Side-chain changes in a nanobody directed at a Tail Collar domain protein

The surface covered by the nanobody was a largely nonpolar patch of a bacterial Tail Collar domain protein, formed by short strands, a helix and the surrounding loops. All structures and changes in binding described here were predicted by computation, and none was measured.

Target sequence: MDCPILGMIKLFPFSYIPYGWAACNGSIINIQSNAALYSLLGTQFGGNGSTTFGLPDLRGAELDSNTVYCIAIQGIYPQRQ

Starting nanobody: QVQLQESGGGLVQAGGSLRLSCAASGHTFSRLPMGWFRQAPGKEREFVGAISSIGGITSYADSVKDRFTISRDNAKNTVYLEMNNLKPEDTAVYYCAALRLFVEGPTPDKLVDYWGQGTQVTVSS

Structure prediction before any mutation:
């Protein structure tokens, strides 16, 4: 089972959050435990930038009611080519 | 901050092809995913496709998959939309967009950081 690319967003066809993913619901999370994700997102979705940062809030943007946007909180760090 | 300017729109016959360009100015172009959206008269703006900042990964709406191709030239700060086998339903104002994050799937408007001015594409039958 391959890891996703860290910080990528997917629209899943189910209201179920797979392991290693978080719903894009605007949560504020700790930088210390998510430093790599923070390096990708910064504070563009909230947080204080010292101890916390935010995830996107994409609730209501789904194409239909049986889907949810999720962001990979674990995965392969995207490399510049 | 970032300004996006589309070009290449116009009138084309059904079955034809058209290539749109989007030139970016400003600081962070090479680090941003880029996308194309369109808005037909009386309809909401809809996602067309996107390309990642690194690796050339692309995502397309089902309605344009296999007909449209997105590419980018980071040296020229330009993203392209190559449209083939055009249909009258492709008639719309096409907008270039700089995205906050790359989405595998339709990209919601909430993730658009900067919008372009738009360019009209009209496909006649």
């Amino acid at each position: 089972m391959d890891c996703p690319i860290l910080g990528m967003i997917k629209l899943f066809p189910f209201s179920y959050i797979p392991y290693g993913w978080a719903a894009c619901n605007g949560s504020i999370i700790n930088i210390q435990s998510n430093a790599a994700l923070y390096s990708l997102l910064g504070t563009q979705f909230g947080g204080n930038g010292s101890t916390t940062f935010g995830l996107p809030d994409l609730r209501g943007a789904e194409l239909d009611s049986n889907t949810v946007y999720c962001i990979a909180i674990q995965g392969i760090y995207p490399q510049r080519q | 901050q970032v300004q996006l300017q589309e070009s290449g729109g116009g009138l084309v016959q059904a079955g034809g092809s058209l290539r749109l360009s989007c030139a970016a100015s400003g600081h962070t172009f090479s680090r941003l995913p880029m996308g194309w959206f369109r808005q037909a008269p009386g309809k909401e703006r809809e996602f067309v496709g996107a390309i990642s900042s690194i690796g050339g990964i692309t995502s397309y709406a089902d309605s344009v998959k296999d007909r449209f191709t997105i590419s980018r030239d980071n040296a020229k700060n330009t993203v392209y939309l190559e449209m083939n086998n055009l249909k009258p339903e492709d008639t719309a104002v096409y907008y270039c967009a700089a995205l906050r994050l790359f989405v595998e799937g339709p990209t919601p408007d909430k993730l658009v950081d900067y919008w372009g001015q738009g360019t009209q594409v009209t496909v006649s039958s």

Residues were numbered sequentially along each chain, without an antibody numbering scheme. In the starting model, the nanobody engaged the target through its third binding loop, CDR3. Binder residues F102 and E104 formed backbone hydrogen bonds with target strand residue I9, while neighboring parts of the loop lay over target L41, F45, L58 and Y69. In each round, mutations were made in the parent, meaning the best design up to that point, and the variant was compared with it.

(1) The first round introduced L111->S in CDR3, which was strongly disfavored by the calculation. In the parent, the leucine had rested against target F45 and L58, whereas the serine variant could not be placed on the target with confidence. Serine is short and polar, so it probably left these two greasy side chains without a partner. The starting design remained the parent.

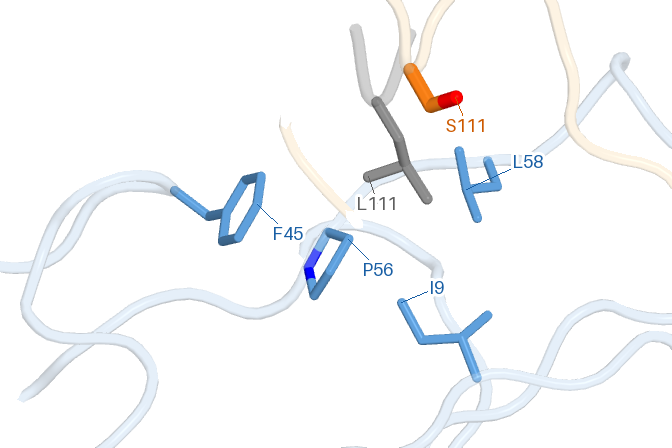
Binder L111->S near target I9, F45, P56 and L58, with the old side chain in gray, the new one in orange and target residues in blue. Only one of the repeated predictions is pictured each time, with dashes for its possible hydrogen bonds; the text goes by what most predictions agree on, which may be fewer bonds.

(2) With L111->V, the modelled interface deteriorated, though less severely than with serine. Again there was no reliable pose from which to read new contacts. Valine is hydrophobic but one carbon shorter than leucine and branched next to the backbone, which suggested that meeting target F45 and L58 took suitable reach and shape as well as nonpolar character. Leucine was retained.

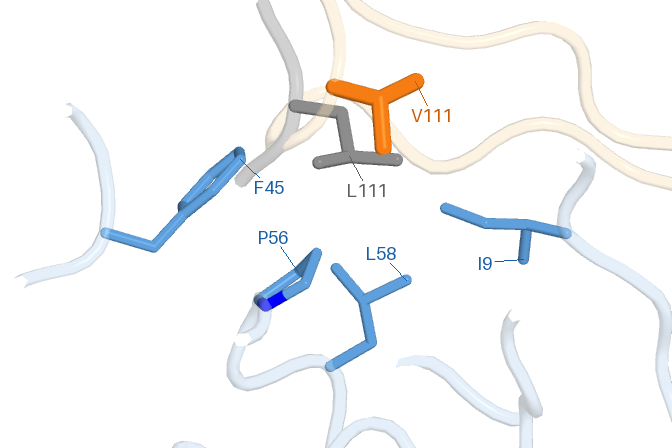
Binder L111->V beside target I9, F45, P56 and L58.

(3) F102->N, also in CDR3, was favored by the calculation. The phenylalanine had contributed a backbone hydrogen bond to target I9 but no steady side-chain packing. Asparagine preserved that bond and also settled against target M8. Elsewhere in the binder, I57 gained contact with target M8 and P106 with target L11, while L111 shifted from target F45 to I9. Removing a bulky ring that was doing little may have let the loop sit more closely along the strand. This variant became the parent.

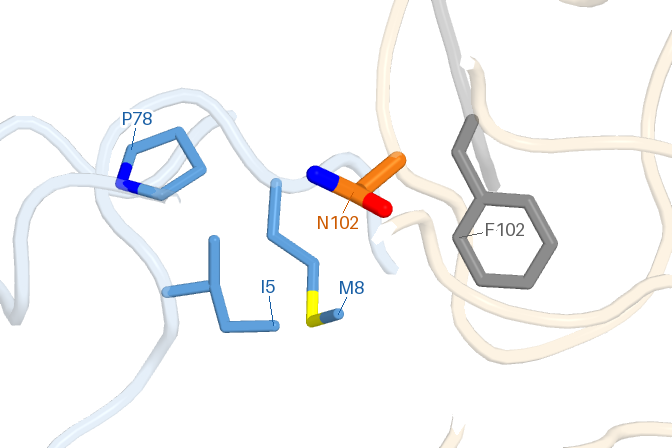
Binder F102->N with target I5, M8 and P78.

(4) E104->T and P106->L were made together in CDR3, and the modelled interface deteriorated sharply. Threonine maintained the backbone bond to target I9 and lay against M8 and K10, but gave up the salt bridge that glutamate had formed with K10. Leucine reproduced the proline's contacts with target L11 and L63 and its backbone hydrogen bond to Y69, while nearby binder P108 lost touch with target A61. The missing charge pair or the loss of proline's rigidity could have been responsible, but the two effects were not separable. Neither mutation was kept.

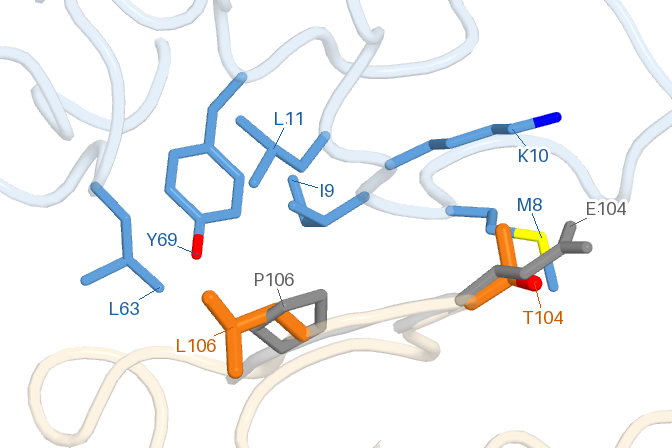
Binder E104->T and P106->L among target M8, I9, K10, L11, L63 and Y69.

(5) The calculation favored E104->Y. Tyrosine also gave up the salt bridge to target K10, yet it stayed against that lysine, added contact with M8 and preserved the backbone bond to I9. Binder I54 gained contact with target P78, and binder I57 moved off M8. The salt bridge was therefore dispensable in the model, perhaps because an aromatic ring can lie along the carbon chain of a lysine and cover more of it than a small side chain can. Y104 was carried forward alongside N102.

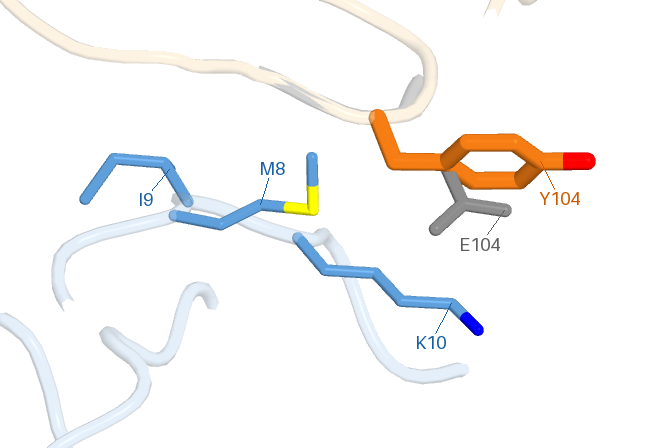
Binder E104->Y next to target M8, I9 and K10.

(6) This round combined I54->V in CDR2 with L111->M in CDR3, a pairing that the calculation disfavored. The isoleucine had nestled against target I5, P78 and R80, but valine only grazed Q79 and Q81. Methionine held on to target L58 and lost the contact that leucine had made with I9. Both mutations thus thinned the packing despite being chemically conservative, and the decline could not be assigned to either alone. The parent was unchanged.

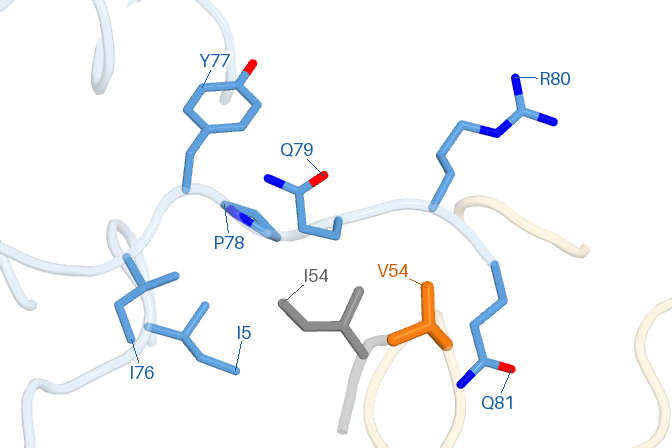
Binder I54->V near target I5 and the segment from I76 to Q81.

(7) R100->E, in CDR3, caused the modelled interface to deteriorate markedly. The parent's arginine only brushed target Q44, and the glutamate variant had no dependable pose, so direct contacts did not explain the size of the effect. Reversing the charge may have disturbed the local electrostatics or the conformation of the loop. Arginine stayed in place.

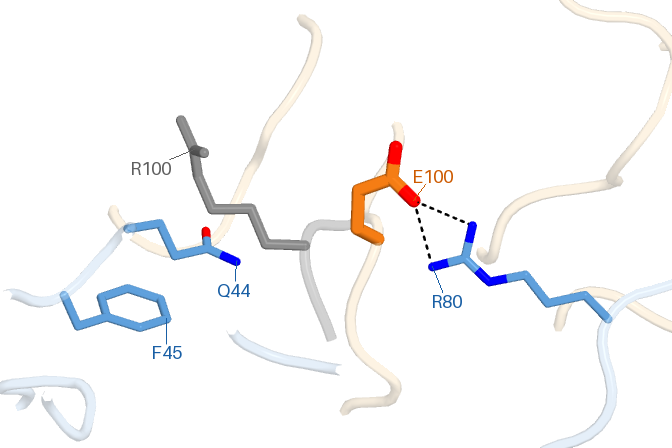
Binder R100->E with target Q44, F45 and R80.

(8) The CDR2 mutation I54->L was heavily disfavored by the calculation. Leucine lay against target Q79 instead of I5, P78 and R80, and binder N102 also lost a contact with target I5. Because leucine and isoleucine have the same size and differ in where they branch, shape was the likely cause. Valine had slipped from the same target residues in round 6, suggesting that the site suited isoleucine's particular combination of branching and length. The mutation was discarded.

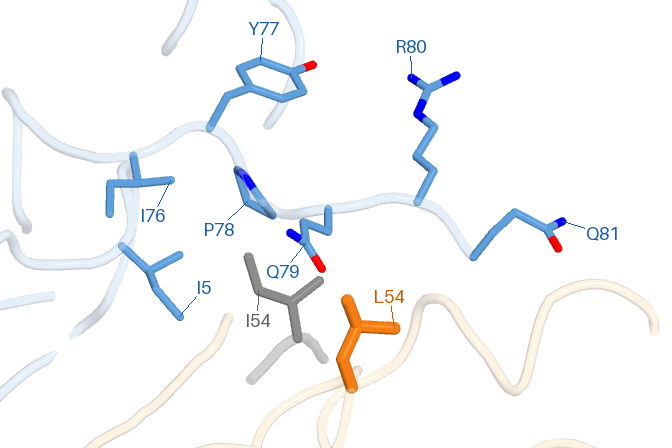
Binder I54->L alongside target I5 and residues I76 to Q81.

(9) When Y104->W was introduced, the modelled interface deteriorated. Tryptophan made the same contacts as tyrosine, lying on target M8 and K10 with its backbone bonded to I9. The only loss was between binder N102 and target I5, so the contacts offered little explanation. The larger ring system may have nudged the loop out of position without reaching any new partner. The parent kept its tyrosine.

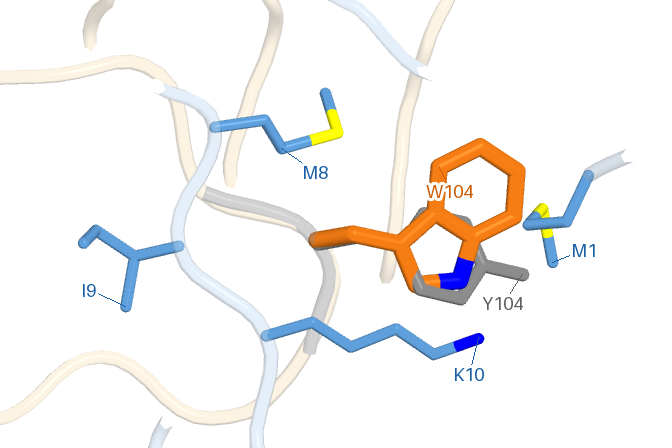
Binder Y104->W beside target M1, M8, I9 and K10.

(10) The calculation strongly disfavored K110->E in CDR3. The lysine had donated a hydrogen bond to the backbone of target D57 and rested its carbon chain on L58; with glutamate, the placement of the nanobody became uncertain. A glutamate side chain cannot ordinarily donate that bond, and it would bring a negative charge close to the acidic D57. Either change could have accounted for the result. Lysine was retained.

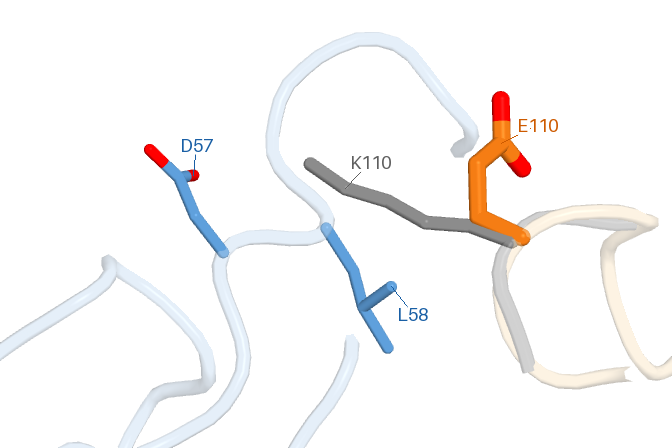
Binder K110->E, superimposed on the parent's pose, near target D57 and L58.

(11) A large deterioration of the modelled interface followed L101->Q. This CDR3 leucine had occupied a hydrophobic site lined by target I9, L41 and F45, where strand, helix and loop came together. No trustworthy pose emerged for the variant. Glutamine is roughly similar in size, but its amide needs hydrogen-bond partners that those side chains cannot supply, which probably made it costly to bury. The mutation was not carried forward.

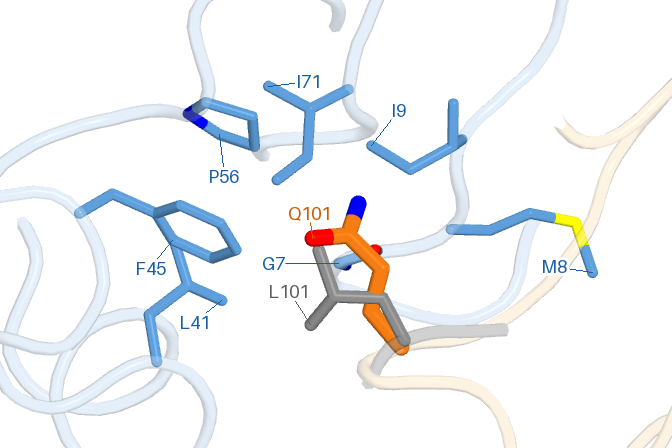
Binder L101->Q, overlaid on the parent's pose, among target G7, M8, I9, L41, F45, P56 and I71.

(12) Y104->A was strongly disfavored by the calculation. Alanine removed the ring that had covered target M8 and K10, and the complex was no longer predicted with confidence. Since alanine can in principle make the same backbone bond to I9, that bond alone appeared insufficient. The variants at this position together suggested a need for substantial side-chain contact with K10, which tyrosine met better than glutamate or the bulkier tryptophan. Y104 remained.

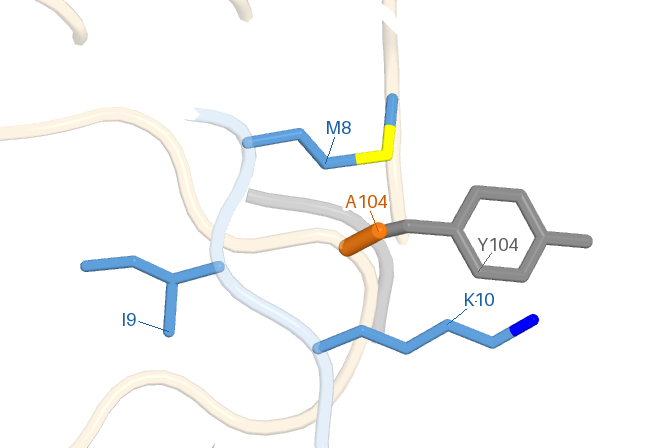
Binder Y104->A with target M8, I9 and K10.

(13) F29->R in CDR1 was paired with R100->K in CDR3, and the modelled interface improved. The phenylalanine had made no consistent contact with the target, and the arginine replacing it only skimmed Q81. At position 100, lysine preserved the positive charge and the light touch on target Q44, adding a similarly faint one on F45. Such marginal contacts did not clearly explain the gain, and neither mutation was tested alone. Both entered the new parent.

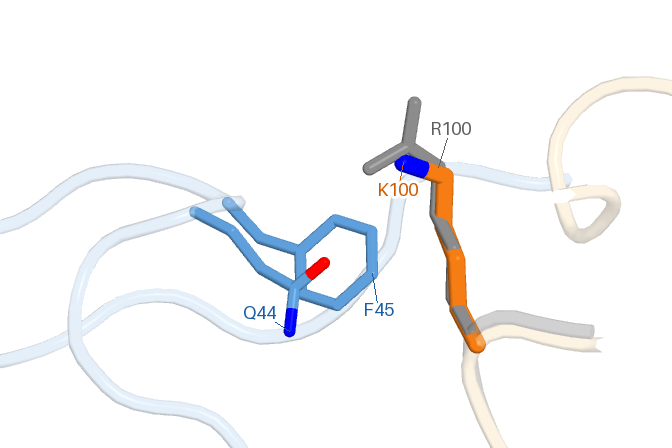
Binder R100->K next to target Q44 and F45.

(14) With V103->A in CDR3, the modelled interface deteriorated substantially. The valine had pressed against target I9, between the two binder residues whose backbones bonded to that same isoleucine. The alanine variant lacked a well-defined pose. Valine favors an extended backbone and offers more nonpolar surface, so its removal may have both loosened the strand-like pairing and uncovered I9. The parent was left as it was.

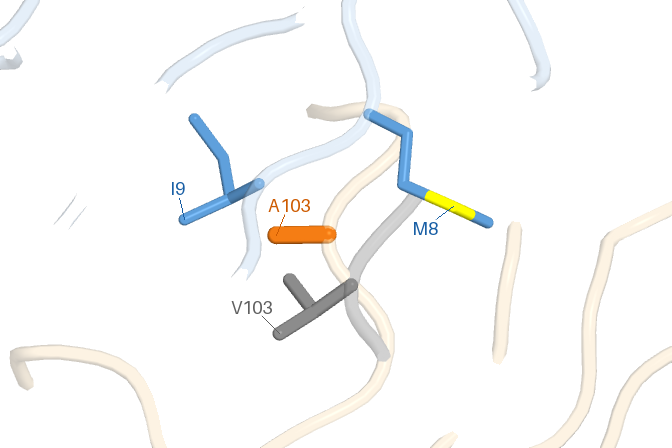
Binder V103->A, placed on the parent's pose, beside target M8 and I9.

(15) The combination of S52->F in CDR2 and D109->S in CDR3 was favored by the calculation. The serine at position 52 had scarcely reached target I5, whereas phenylalanine lay against both I5 and M8. Position 109 had no persistent target contact before or after. Binder K100 and L111 gained packing on target F45, while binder I57 and N102 lost contact with target I5 and binder Y104 with M8. The new ring seemed to take over the covering of these two nonpolar residues, although removal of the negative charge at 109 could also have helped. Both mutations were kept.

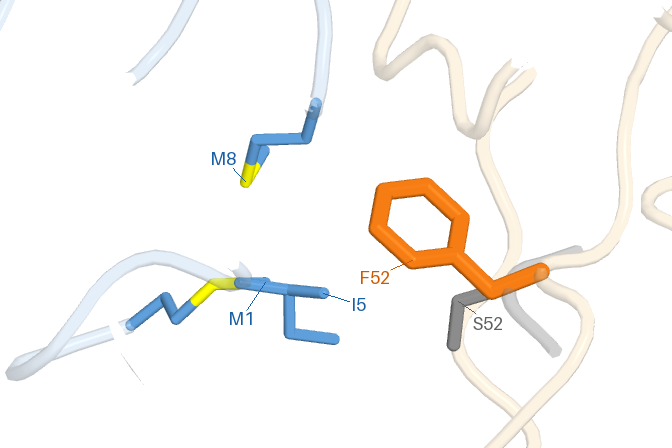
Binder S52->F with target M1, I5 and M8.

(16) S30->N in CDR1, together with K100->Y in CDR3, was disfavored by the calculation. Asparagine lay against target R80 just as serine had. Tyrosine, however, made no lasting target contact, whereas lysine had rested on F45. That loss, along with the removal of a positive charge, was a plausible cause and agreed with round 7, but a contribution from N30 could not be excluded. Neither mutation was adopted.

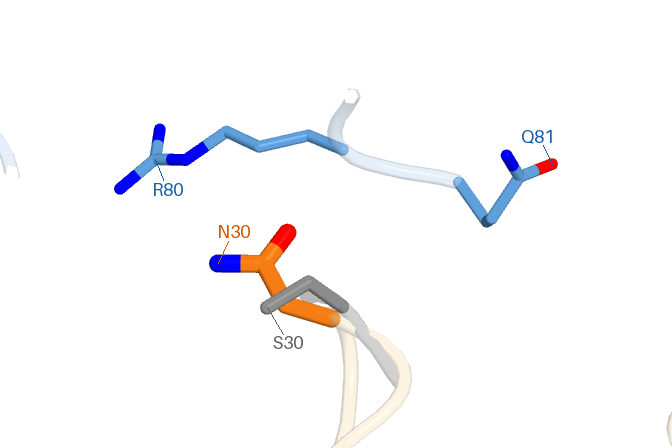
Binder S30->N near target R80 and Q81.

The best design overall was the one produced in round 15, carrying F29->R, S52->F, R100->K, F102->N, E104->Y and D109->S. The calculation favored it by a wide margin over the starting nanobody, and its interface was predicted with confidence.

Final nanobody: QVQLQESGGGLVQAGGSLRLSCAASGHTRSRLPMGWFRQAPGKEREFVGAIFSIGGITSYADSVKDRFTISRDNAKNTVYLEMNNLKPEDTAVYYCAALKLNVYGPTPSKLVDYWGQGTQVTVSS

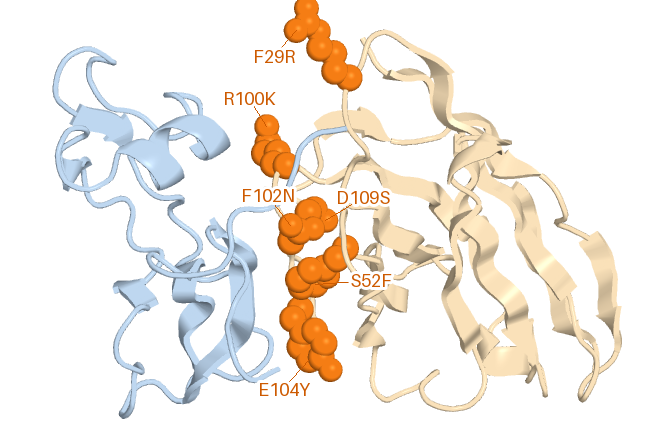
The whole final complex, with the target in pale blue, the binder in pale orange and the side chains that differ from the start as orange spheres.

Overall, the predictions favored a binder that paired its CDR3 backbone with target I9 and surrounded that pairing with well-fitted hydrophobic side chains. These were binder L101 in the site formed by target I9, L41 and F45, binder V103 on I9, and binder L111 against I9, F45 and L58. Along the same stretch, asparagine was preferred to phenylalanine at 102, and tyrosine was the best of the side chains tried at 104, over target K10. Binder P106 and P108 covered target L11, L63, L58 and Y69, though neither was varied alone. The models also favored lysine at 110, bonded to the backbone of target D57, and a positive side chain at 100, near F45. In CDR2, they preferred isoleucine at 54 against target I5 and P78, while phenylalanine at 52, introduced only as part of a pair, covered I5 and M8. The changes they disfavored were polar residues at 101 or 111, smaller side chains at 103 or 111, alanine or tryptophan at 104, acidic residues at 100 or 110, and even a conservative change of shape at 54.